User: How does an antibody grip a surface where leucines and valines lie among charged side chains? The target is the CARD domain of bovine caspase recruitment domain-containing protein 19.

Target sequence: DRLVQDTPFLTSLGRLSEQQVDRIILQLNRYYPQILSNKDAEKFRNPKLSLRVRLCDLLGHLQRSGERDCQEFYRALYIHAQPLHSCLPSRH

Starting Fv: VH: EVQLVESGGGLVQPGRSLRLSCTASGFTFSNYYFDWVRQAPGKGLEWVAEIQAGSEHPHTEYAESVKGRFTISRDDSKSIVYLQMNSLRTEDTALYYCTRLHDMFINFIYSAYMDVWGKGTTVTVSS VL: DIQMTQSPSSVSASVGDRVTITCRASQSVRTLLNWYQQKPGKAPKLLIYKASTLYSGVPSRFSGSGSGTDFTLTISSLQPEDFASYFCQQIHFKELTFGGGTKVEME

Predicted complex (target, then binder):
Amino acid sequence: DRLVQDTPFLTSLGRLSEQQVDRIILQLNRYYPQILSNKDAEKFRNPKLSLRVRLCDLLGHLQRSGERDCQEFYRALYIHAQPLHSCLPSRH
Amino acid sequence: EVQLVESGGGLVQPGRSLRLSCTASGFTFSNYYFDWVRQAPGKGLEWVAEIQAGSEHPHTEYAESVKGRFTISRDDSKSIVYLQMNSLRTEDTALYYCTRLHDMFINFIYSAYMDVWGKGTTVTVSS
Amino acid sequence: DIQMTQSPSSVSASVGDRVTITCRASQSVRTLLNWYQQKPGKAPKLLIYKASTLYSGVPSRFSGSGSGTDFTLTISSLQPEDFASYFCQQIHFKELTFGGGTKVEME
Repeated sequence: DRLVQDTPFLTSLGRLSEQQVDRIILQLNRYYPQILSNKDAEKFRNPKLSLRVRLCDLLGHLQRSGERDCQEFYRALYIHAQPLHSCLPSRH
Repeated sequence: EVQLVESGGGLVQPGRSLRLSCTASGFTFSNYYFDWVRQAPGKGLEWVAEIQAGSEHPHTEYAESVKGRFTISRDDSKSIVYLQMNSLRTEDTALYYCTRLHDMFINFIYSAYMDVWGKGTTVTVSS
Repeated sequence: DIQMTQSPSSVSASVGDRVTITCRASQSVRTLLNWYQQKPGKAPKLLIYKASTLYSGVPSRFSGSGSGTDFTLTISSLQPEDFASYFCQQIHFKELTFGGGTKVEME
């Protein structure tokens, strides 16, 4: 599973910023295809929770949602964090 | 050997400022978050501030009791964490610990803990 | 703001006793709760993370349980080196709040 392989890398310190995660969530929520419901997007953008907790929750949600949703996450990652996308463990 | 050493504590009057330093050694500084935790004499532990890693302007968080008065910062080239304390009050009197936050992620389950602590530096605020 | 309440604030116990310390969160912290031990004049040391996972080198007489809002640290057979203060800490919310502490002292 690609997302399982990449998750330790994606959740490592300093890899994704608050801004990048926010942009990814908004893309998955507000553009076609809508992968995250408004309720889910609100949950994953909860400002009381740490970024690491929110990111882990998001990735776990996407994993449970299926391959299509994971593919859309990778497209958002390419758009908003291209250098990180190029270094993903799953690309080896 | 993994080590954190705090310095900069002392006796100051209310309303004054003080800057604490935490020098790290024995590990890759840039890979970790750092926190300040304080303990008033005879009291429990109080989390004060955290600084994240990995960017030119790393994210910071503060306890409500110090927000607006304290600023946490880091200098990765020197492996030092700072706590700038302005407008000090008597209730800021405490032993201030620098801590390293270690995290891990297994099967989409996050966990984190403070695995390295310094010995602390004492700040006393009194007239 | 999340509040972490520990009880009891202190307990008197003898070597060999079973000691139970509780920690309650004002909101769910799932299993994102740690336990630390602090001896007088020393920095805290991690005992348990993720509510129930023993940190490396911690004796098996220590155990943790709970999830959500209610958590327990248990020392199954108290040893002389276990007289200390114990603190819970949540790491679910941004403010990494500690409980007020529990002092375990010799009867």

Expert: It has to cover the greasy patches while leaving each charge either water or a partner. All structures and outcomes here are computed, with no experimental backing. Numbering runs sequentially along each chain, not by an antibody scheme. Binder residues carry VH or VL, and the others belong to the target.

User: VH Asn31 grazes target Leu13, and VH Tyr33 rests against it. State how VH N31K/Y33R alters the interaction.

Expert: The predicted interaction is enhanced, and this mutant becomes the parent. VH Lys31 and VH Arg33 meet Leu13 much as before, although the arginine sits near the like charge of Arg52. The benefit may lie elsewhere: VH Ala53 reaches Leu13, VH Phe105 reaches Leu59, and VL Lys94 pairs with Glu18.

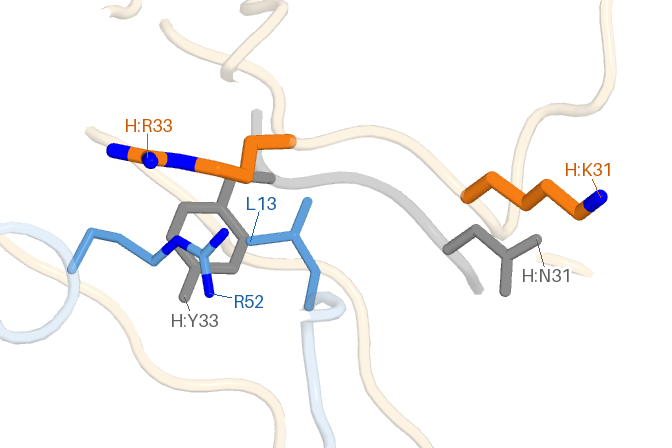
VH N31K/Y33R beside Leu13 and Arg52, with old side chains gray, new ones orange and target residues blue. Each close-up shows one of several predicted models, with close polar atoms joined by dashes; only those that persist from model to model count as bonds in the text.

User: With both of those residues next to Leu13, does VH K31V/R33S help or hurt?

Expert: It hurts predicted binding, so the parent stays. VH Val31 lies against Leu13, VH Ser33 hydrogen-bonds to Arg52, and VH Glu50 pairs with Arg52. However, VH Phe105 loses Thr11 and Leu59, and VL Lys94 loses Leu49, which may outweigh those gains.

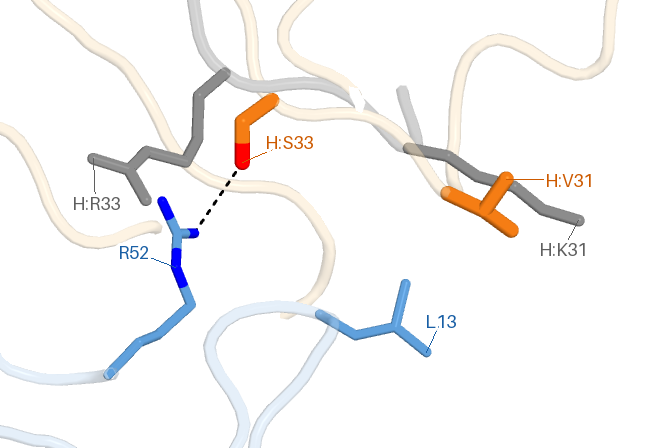
VH K31V/R33S with target Leu13 and Arg52.

User: VH Ser55 has no steady contact. VL Lys94 pairs with Glu18, bonds to the backbone of Pro47 and Lys48, and touches Leu49. Is binding gained or reduced with VH S55L/VL K94S?

Expert: Gained, in the prediction, making this the new parent. VL Ser94 gives up the salt bridge but hydrogen-bonds to the same stretch of backbone, while VH His59 now bonds to Glu18 and touches Leu51. A small polar residue may fit this target loop better. VH Leu55 finds no steady partner, though its contribution cannot be separated out.

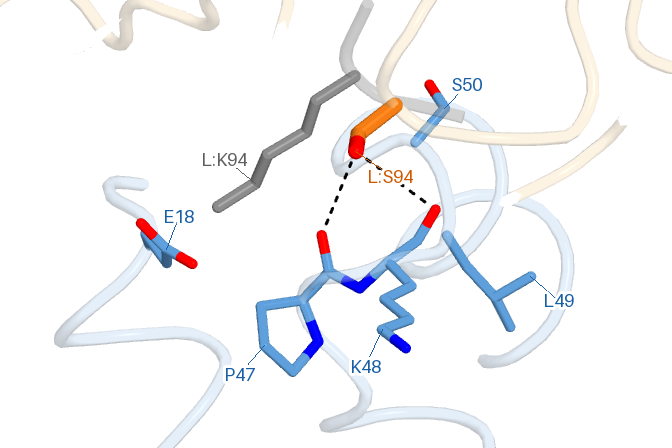
VL K94S with target Glu18 and Pro47 through Ser50.

User: VH His59 now holds Glu18 and Leu51, and VL Arg30 forms a salt bridge with Asp57. What's VH H59A/VL R30K likely to do to binding?

Expert: Likely diminish it, according to the model. VL Lys30 preserves the bridge, but VH Ala59 reaches neither partner, and some packing on Leu13 and Arg52 disappears. Losing the histidine is a plausible cause, although the lysine may share the blame.

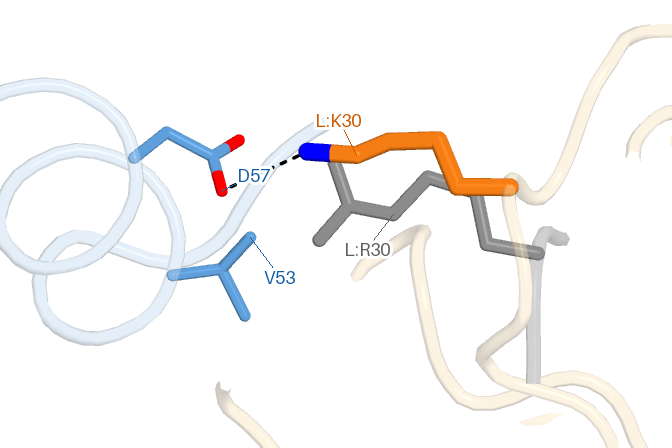
VL R30K near target Val53 and Asp57.

User: VH Arg33 touches Leu13 near Arg52, and VL Phe93 leans on Leu49. In what direction, if any, would VH R33D/VL F93Y move binding?

Expert: Sharply downward, as computed. Yet VH Asp33 forms a salt bridge with Arg52, and VL Tyr93 covers both Lys48 and Leu49. VH Phe105 slips off Leu59, but the contacts do not really explain so large a fall.

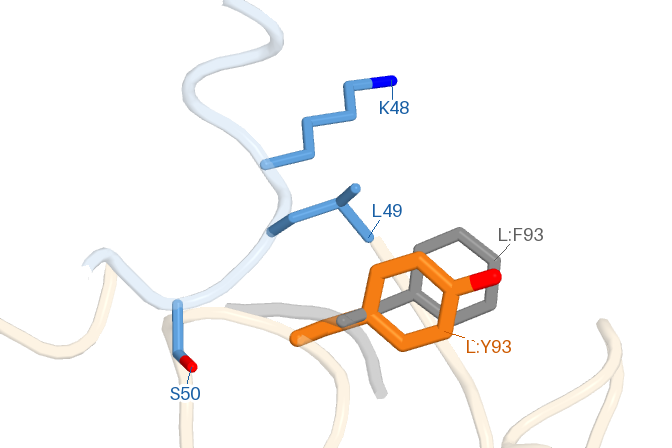
VL F93Y beside target Lys48, Leu49 and Ser50.

User: VH Phe108 nestles among Val4, Leu59, Gly60 and Gln63, and VL Phe93 is still on Leu49. Is VH F108Y/VL F93W tolerated without loss of affinity?

Expert: No, much predicted affinity is lost. VH Tyr108 hydrogen-bonds to Gln63 but leaves Val4, VL Trp93 spans Lys48 and Leu49, and contacts around Leu13 rearrange. A hydroxyl may suit that largely nonpolar pocket poorly, or the bulky tryptophan may shift the fit.

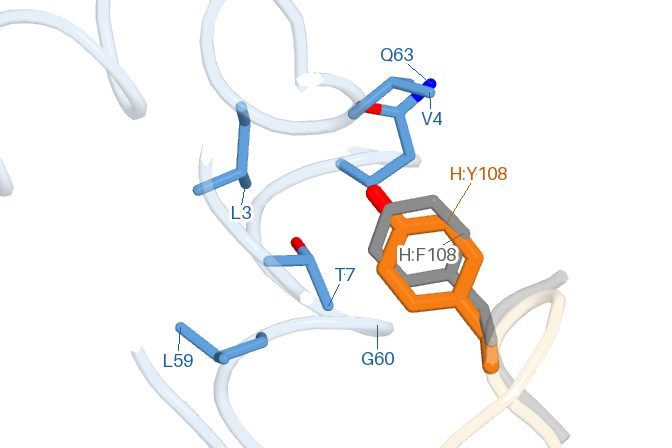
VH F108Y among target Leu3, Val4, Thr7, Leu59, Gly60 and Gln63.

User: VL His92 and VL Phe93 both contact Leu49, and the histidine's backbone bonds to that of Ser50. How does VL H92Y/F93Y alter the interaction?

Expert: It leaves the modelled interaction about the same, and the parent is kept. The tyrosines retain those contacts and add Val53 and Lys48, while contacts with Pro47, Leu51 and Arg52 lapse elsewhere. Their rings apparently do the same job on Leu49.

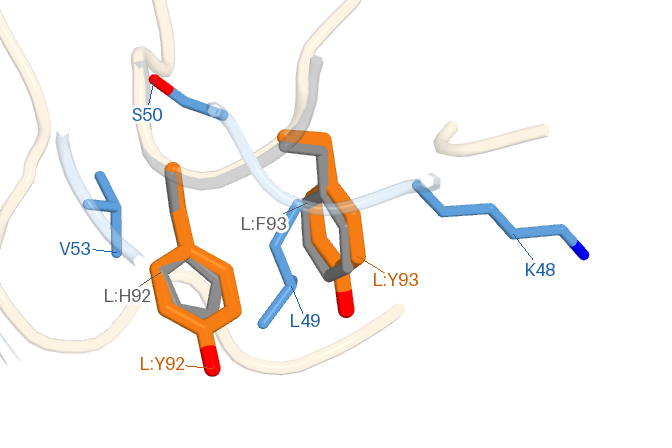
VL H92Y/F93Y with target Lys48, Leu49, Ser50 and Val53.

User: VH Leu55 has no steady partner, whereas VH Tyr110 lies across Arg52, Val53 and Cys56. Does VH L55I/Y110L help or hurt?

Expert: It hurts badly in the prediction. The antibody cannot be placed reliably on the target, so there are no new contacts to interpret. Removing the ring may destabilize this parent's fit, but neither substitution is tested alone.

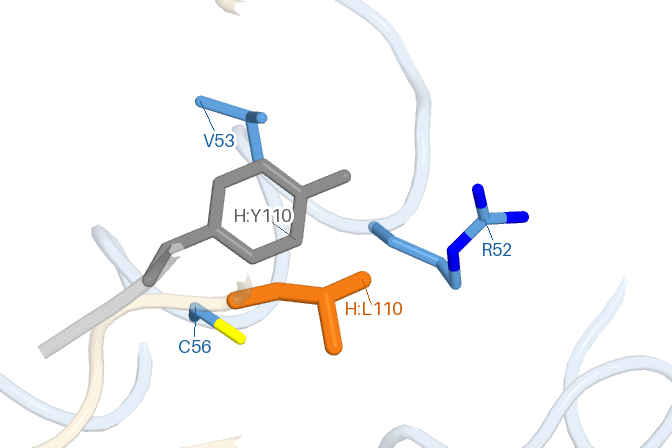
VH Y110L with target Arg52, Val53 and Cys56.

User: Starting again from VH Tyr110 on that patch and VL Phe93 on Leu49, is binding gained or reduced with VH Y110W/VL F93E?

Expert: Predicted binding is greatly reduced, again without a trustworthy arrangement of the complex. Tryptophan might crowd the helix, and glutamate is a poor chemical match for a leucine, but both explanations are conjecture.

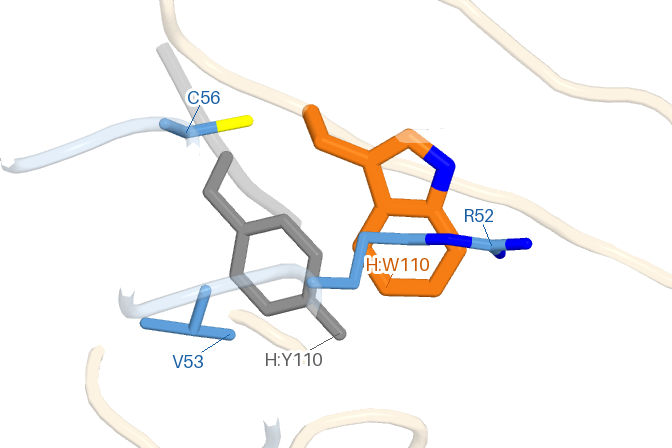
VH Y110W with target Arg52, Val53 and Cys56.

User: The parent still has VH Arg33 by Leu13 and Arg52, and VH Tyr110 on Arg52, Val53 and Cys56. What's VH R33D/Y110L likely to do?

Expert: It is expected to enhance binding, and it becomes the parent. VH Asp33 bridges to both Arg15 and Arg52, VH Glu50 also pairs with Arg52, and VH Gln52 bonds to Arg15. VH Leu110 keeps the tyrosine's partners. Replacing repulsion with an acidic network plausibly helps. Still, each substitution also appears in a much poorer mutant, so its effect seems to depend on what accompanies it.

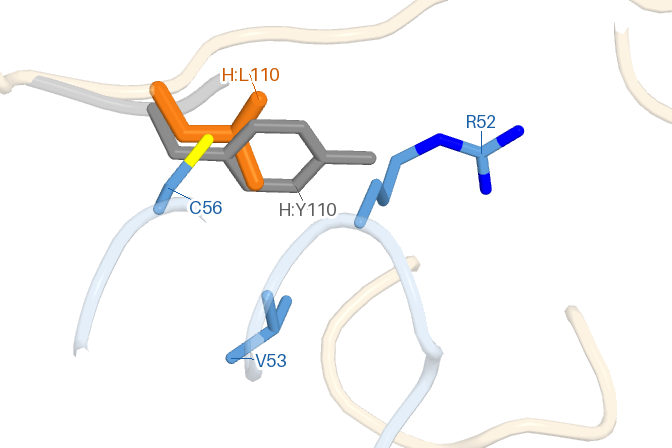
VH Y110L beside target Arg52, Val53 and Cys56.

User: VL Arg30 pairs with Asp57, and VL Ile91 only brushes Ser50 and Val53. Which way, if any, would VL R30H/I91Y move binding?

Expert: Downward, by prediction. VL His30 has no steady contact, and VL Tyr91 still only brushes the target. Histidine is shorter than arginine and mostly neutral, so the missing salt bridge is a likely cost. VH Phe105 and VH Leu110 also lose some of their partners.

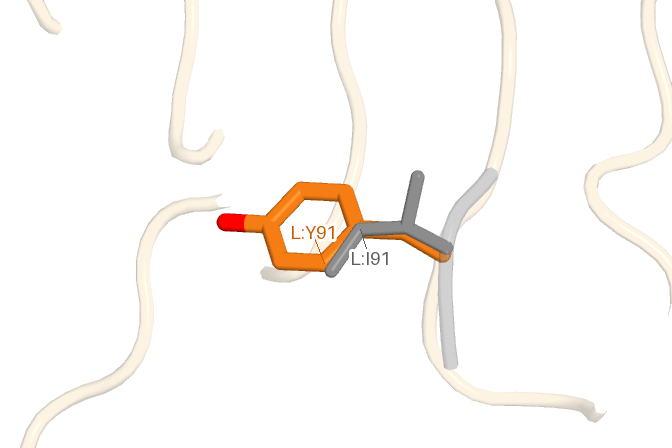
VL I91Y, with no target residue close enough to be drawn.

User: VH Lys31 now rests on Leu13, and VH Phe105 on Thr7, Thr11, Cys56 and Leu59. Is VH K31N/F105T tolerated?

Expert: Yes, with predicted affinity about unchanged, and the parent stays. VH Asn31 keeps Leu13, and VH Thr105 keeps all but Leu59. Its neighbors may compensate for the missing ring, as VH Ile106 reaches Pro8 and VH Phe108 reaches Thr7.

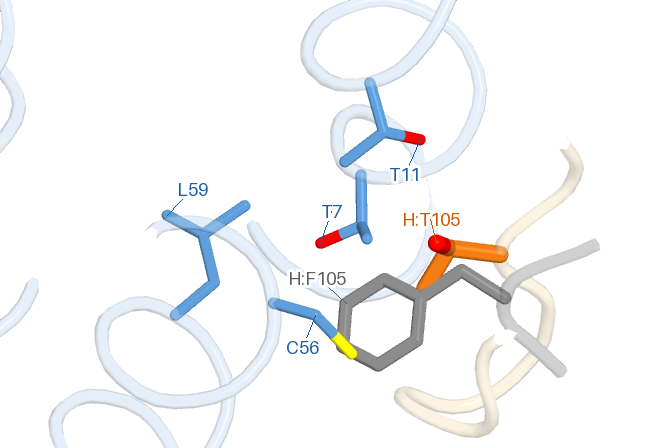
VH F105T among target Thr7, Thr11, Cys56 and Leu59.

User: With VH Phe105 in that same place and VL Phe93 on Leu49, state how VH F105T/VL F93Y alters the interaction.

Expert: The computed interaction is essentially unaltered, so neither substitution is carried forward. VH Thr105 touches Thr7 and hydrogen-bonds to Thr11, and VL Tyr93 holds Leu49. Polar links to Arg15 are lost, perhaps offset by VH Ala53 engaging Leu13. The threonine-lined patch seems not to require a ring.

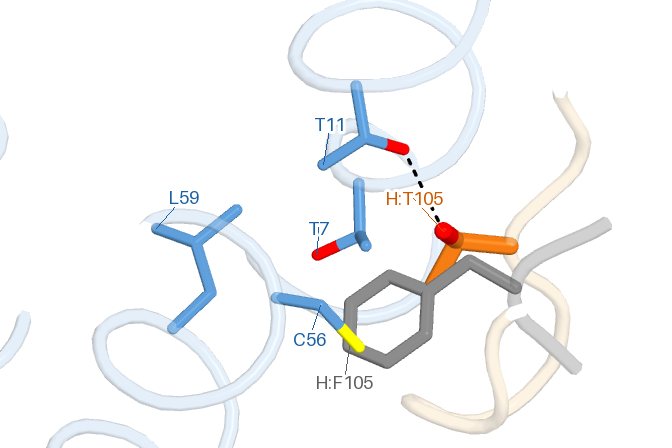
VH F105T beside target Thr7, Thr11, Cys56 and Leu59.

User: VH Gly54 scarcely reaches Leu13 and Arg15, and VH Leu101 sits against Arg52. Does VH G54L/L101W help or hurt?

Expert: It hurts modelled binding. VH Leu54 contacts Arg15 and Ser17, and VH Trp101 stays on Arg52, so lost packing is no explanation. VH Glu61 comes near the like charge of Glu18, and replacing glycine may strain the loop, but the cause is uncertain.

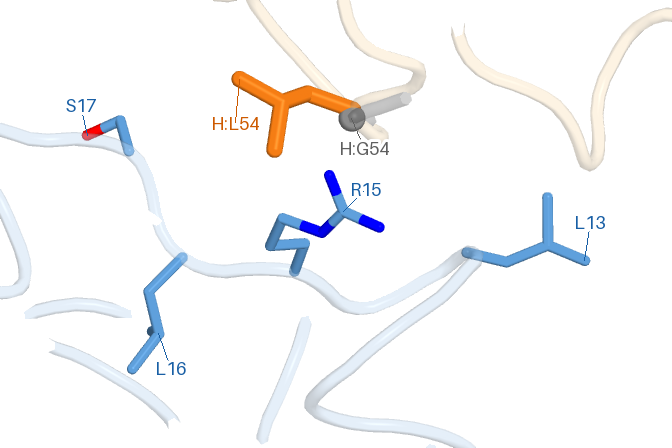
VH G54L near target Leu13, Arg15, Leu16 and Ser17.

User: VL Arg30 bridges to Asp57, and VL Phe93 covers Leu49. Is binding gained or reduced with VL R30I/F93W?

Expert: Reduced, in the prediction. VL Trp93 contacts Lys48 and Leu49, while VL Ile30 has no steady partner. As with histidine there, losing the charge opposite Asp57 probably matters, though the tryptophan may contribute.

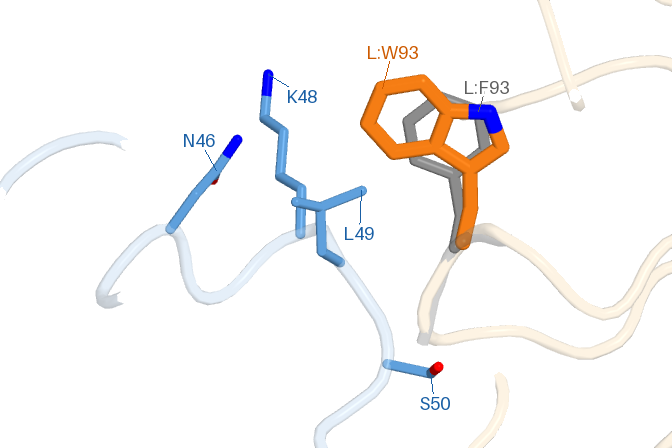
VL F93W with target Asn46, Lys48, Leu49 and Ser50.

User: Which design ranks highest, and what does this target want?

Expert: The best carries VH N31K/Y33D/S55L/Y110L and VL K94S relative to the start. It is predicted to bind far better, with a confidently modelled interface.

Its sequence: VH: EVQLVESGGGLVQPGRSLRLSCTASGFTFSKYDFDWVRQAPGKGLEWVAEIQAGLEHPHTEYAESVKGRFTISRDDSKSIVYLQMNSLRTEDTALYYCTRLHDMFINFILSAYMDVWGKGTTVTVSS VL: DIQMTQSPSSVSASVGDRVTITCRASQSVRTLLNWYQQKPGKAPKLLIYKASTLYSGVPSRFSGSGSGTDFTLTISSLQPEDFASYFCQQIHFSELTFGGGTKVEME

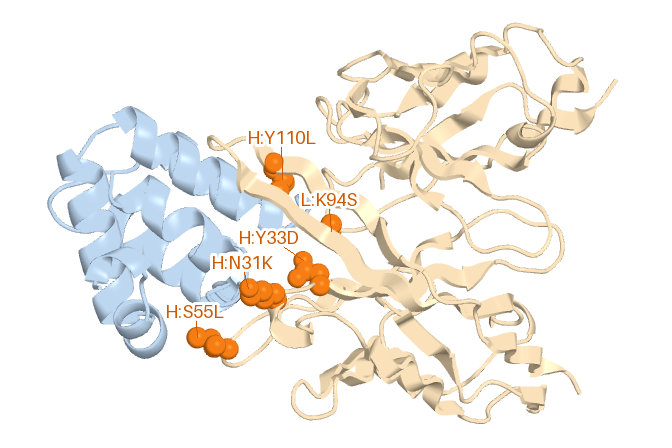
The final complex, with the target pale blue, the binder pale orange and side chains that differ from the start as orange spheres.

The predictions favor acidic side chains facing the target's arginines: VH Asp33 and VH Asp103 pair with Arg15 and Arg52, supported by VH Glu50 and VH Gln52. Beside them, they favor nonpolar cover for the helices, with VH Phe108 between Val4 and Leu59, VH Leu101 on Arg52, and VH Leu110 on Val53 and Cys56. The VH Asp33 and VH Leu110 substitutions are favored only together among these mutants. VH position 105 accepts phenylalanine or threonine.

Around that core, they favor VL Arg30 opposite Asp57, VH His59 against Glu18 and Leu51, rings at VL positions 92 and 93 over Leu49, and a small VL Ser94 along the Lys48 backbone.

They disfavor mutants that remove the charge at VL 30, shorten VH His59, add a hydroxyl at VH 108, enlarge VH 54 and VH 101, or put tryptophan at VH 110 or tryptophan or glutamate at VL 93. Each warning rests on paired substitutions, so none convicts a single residue.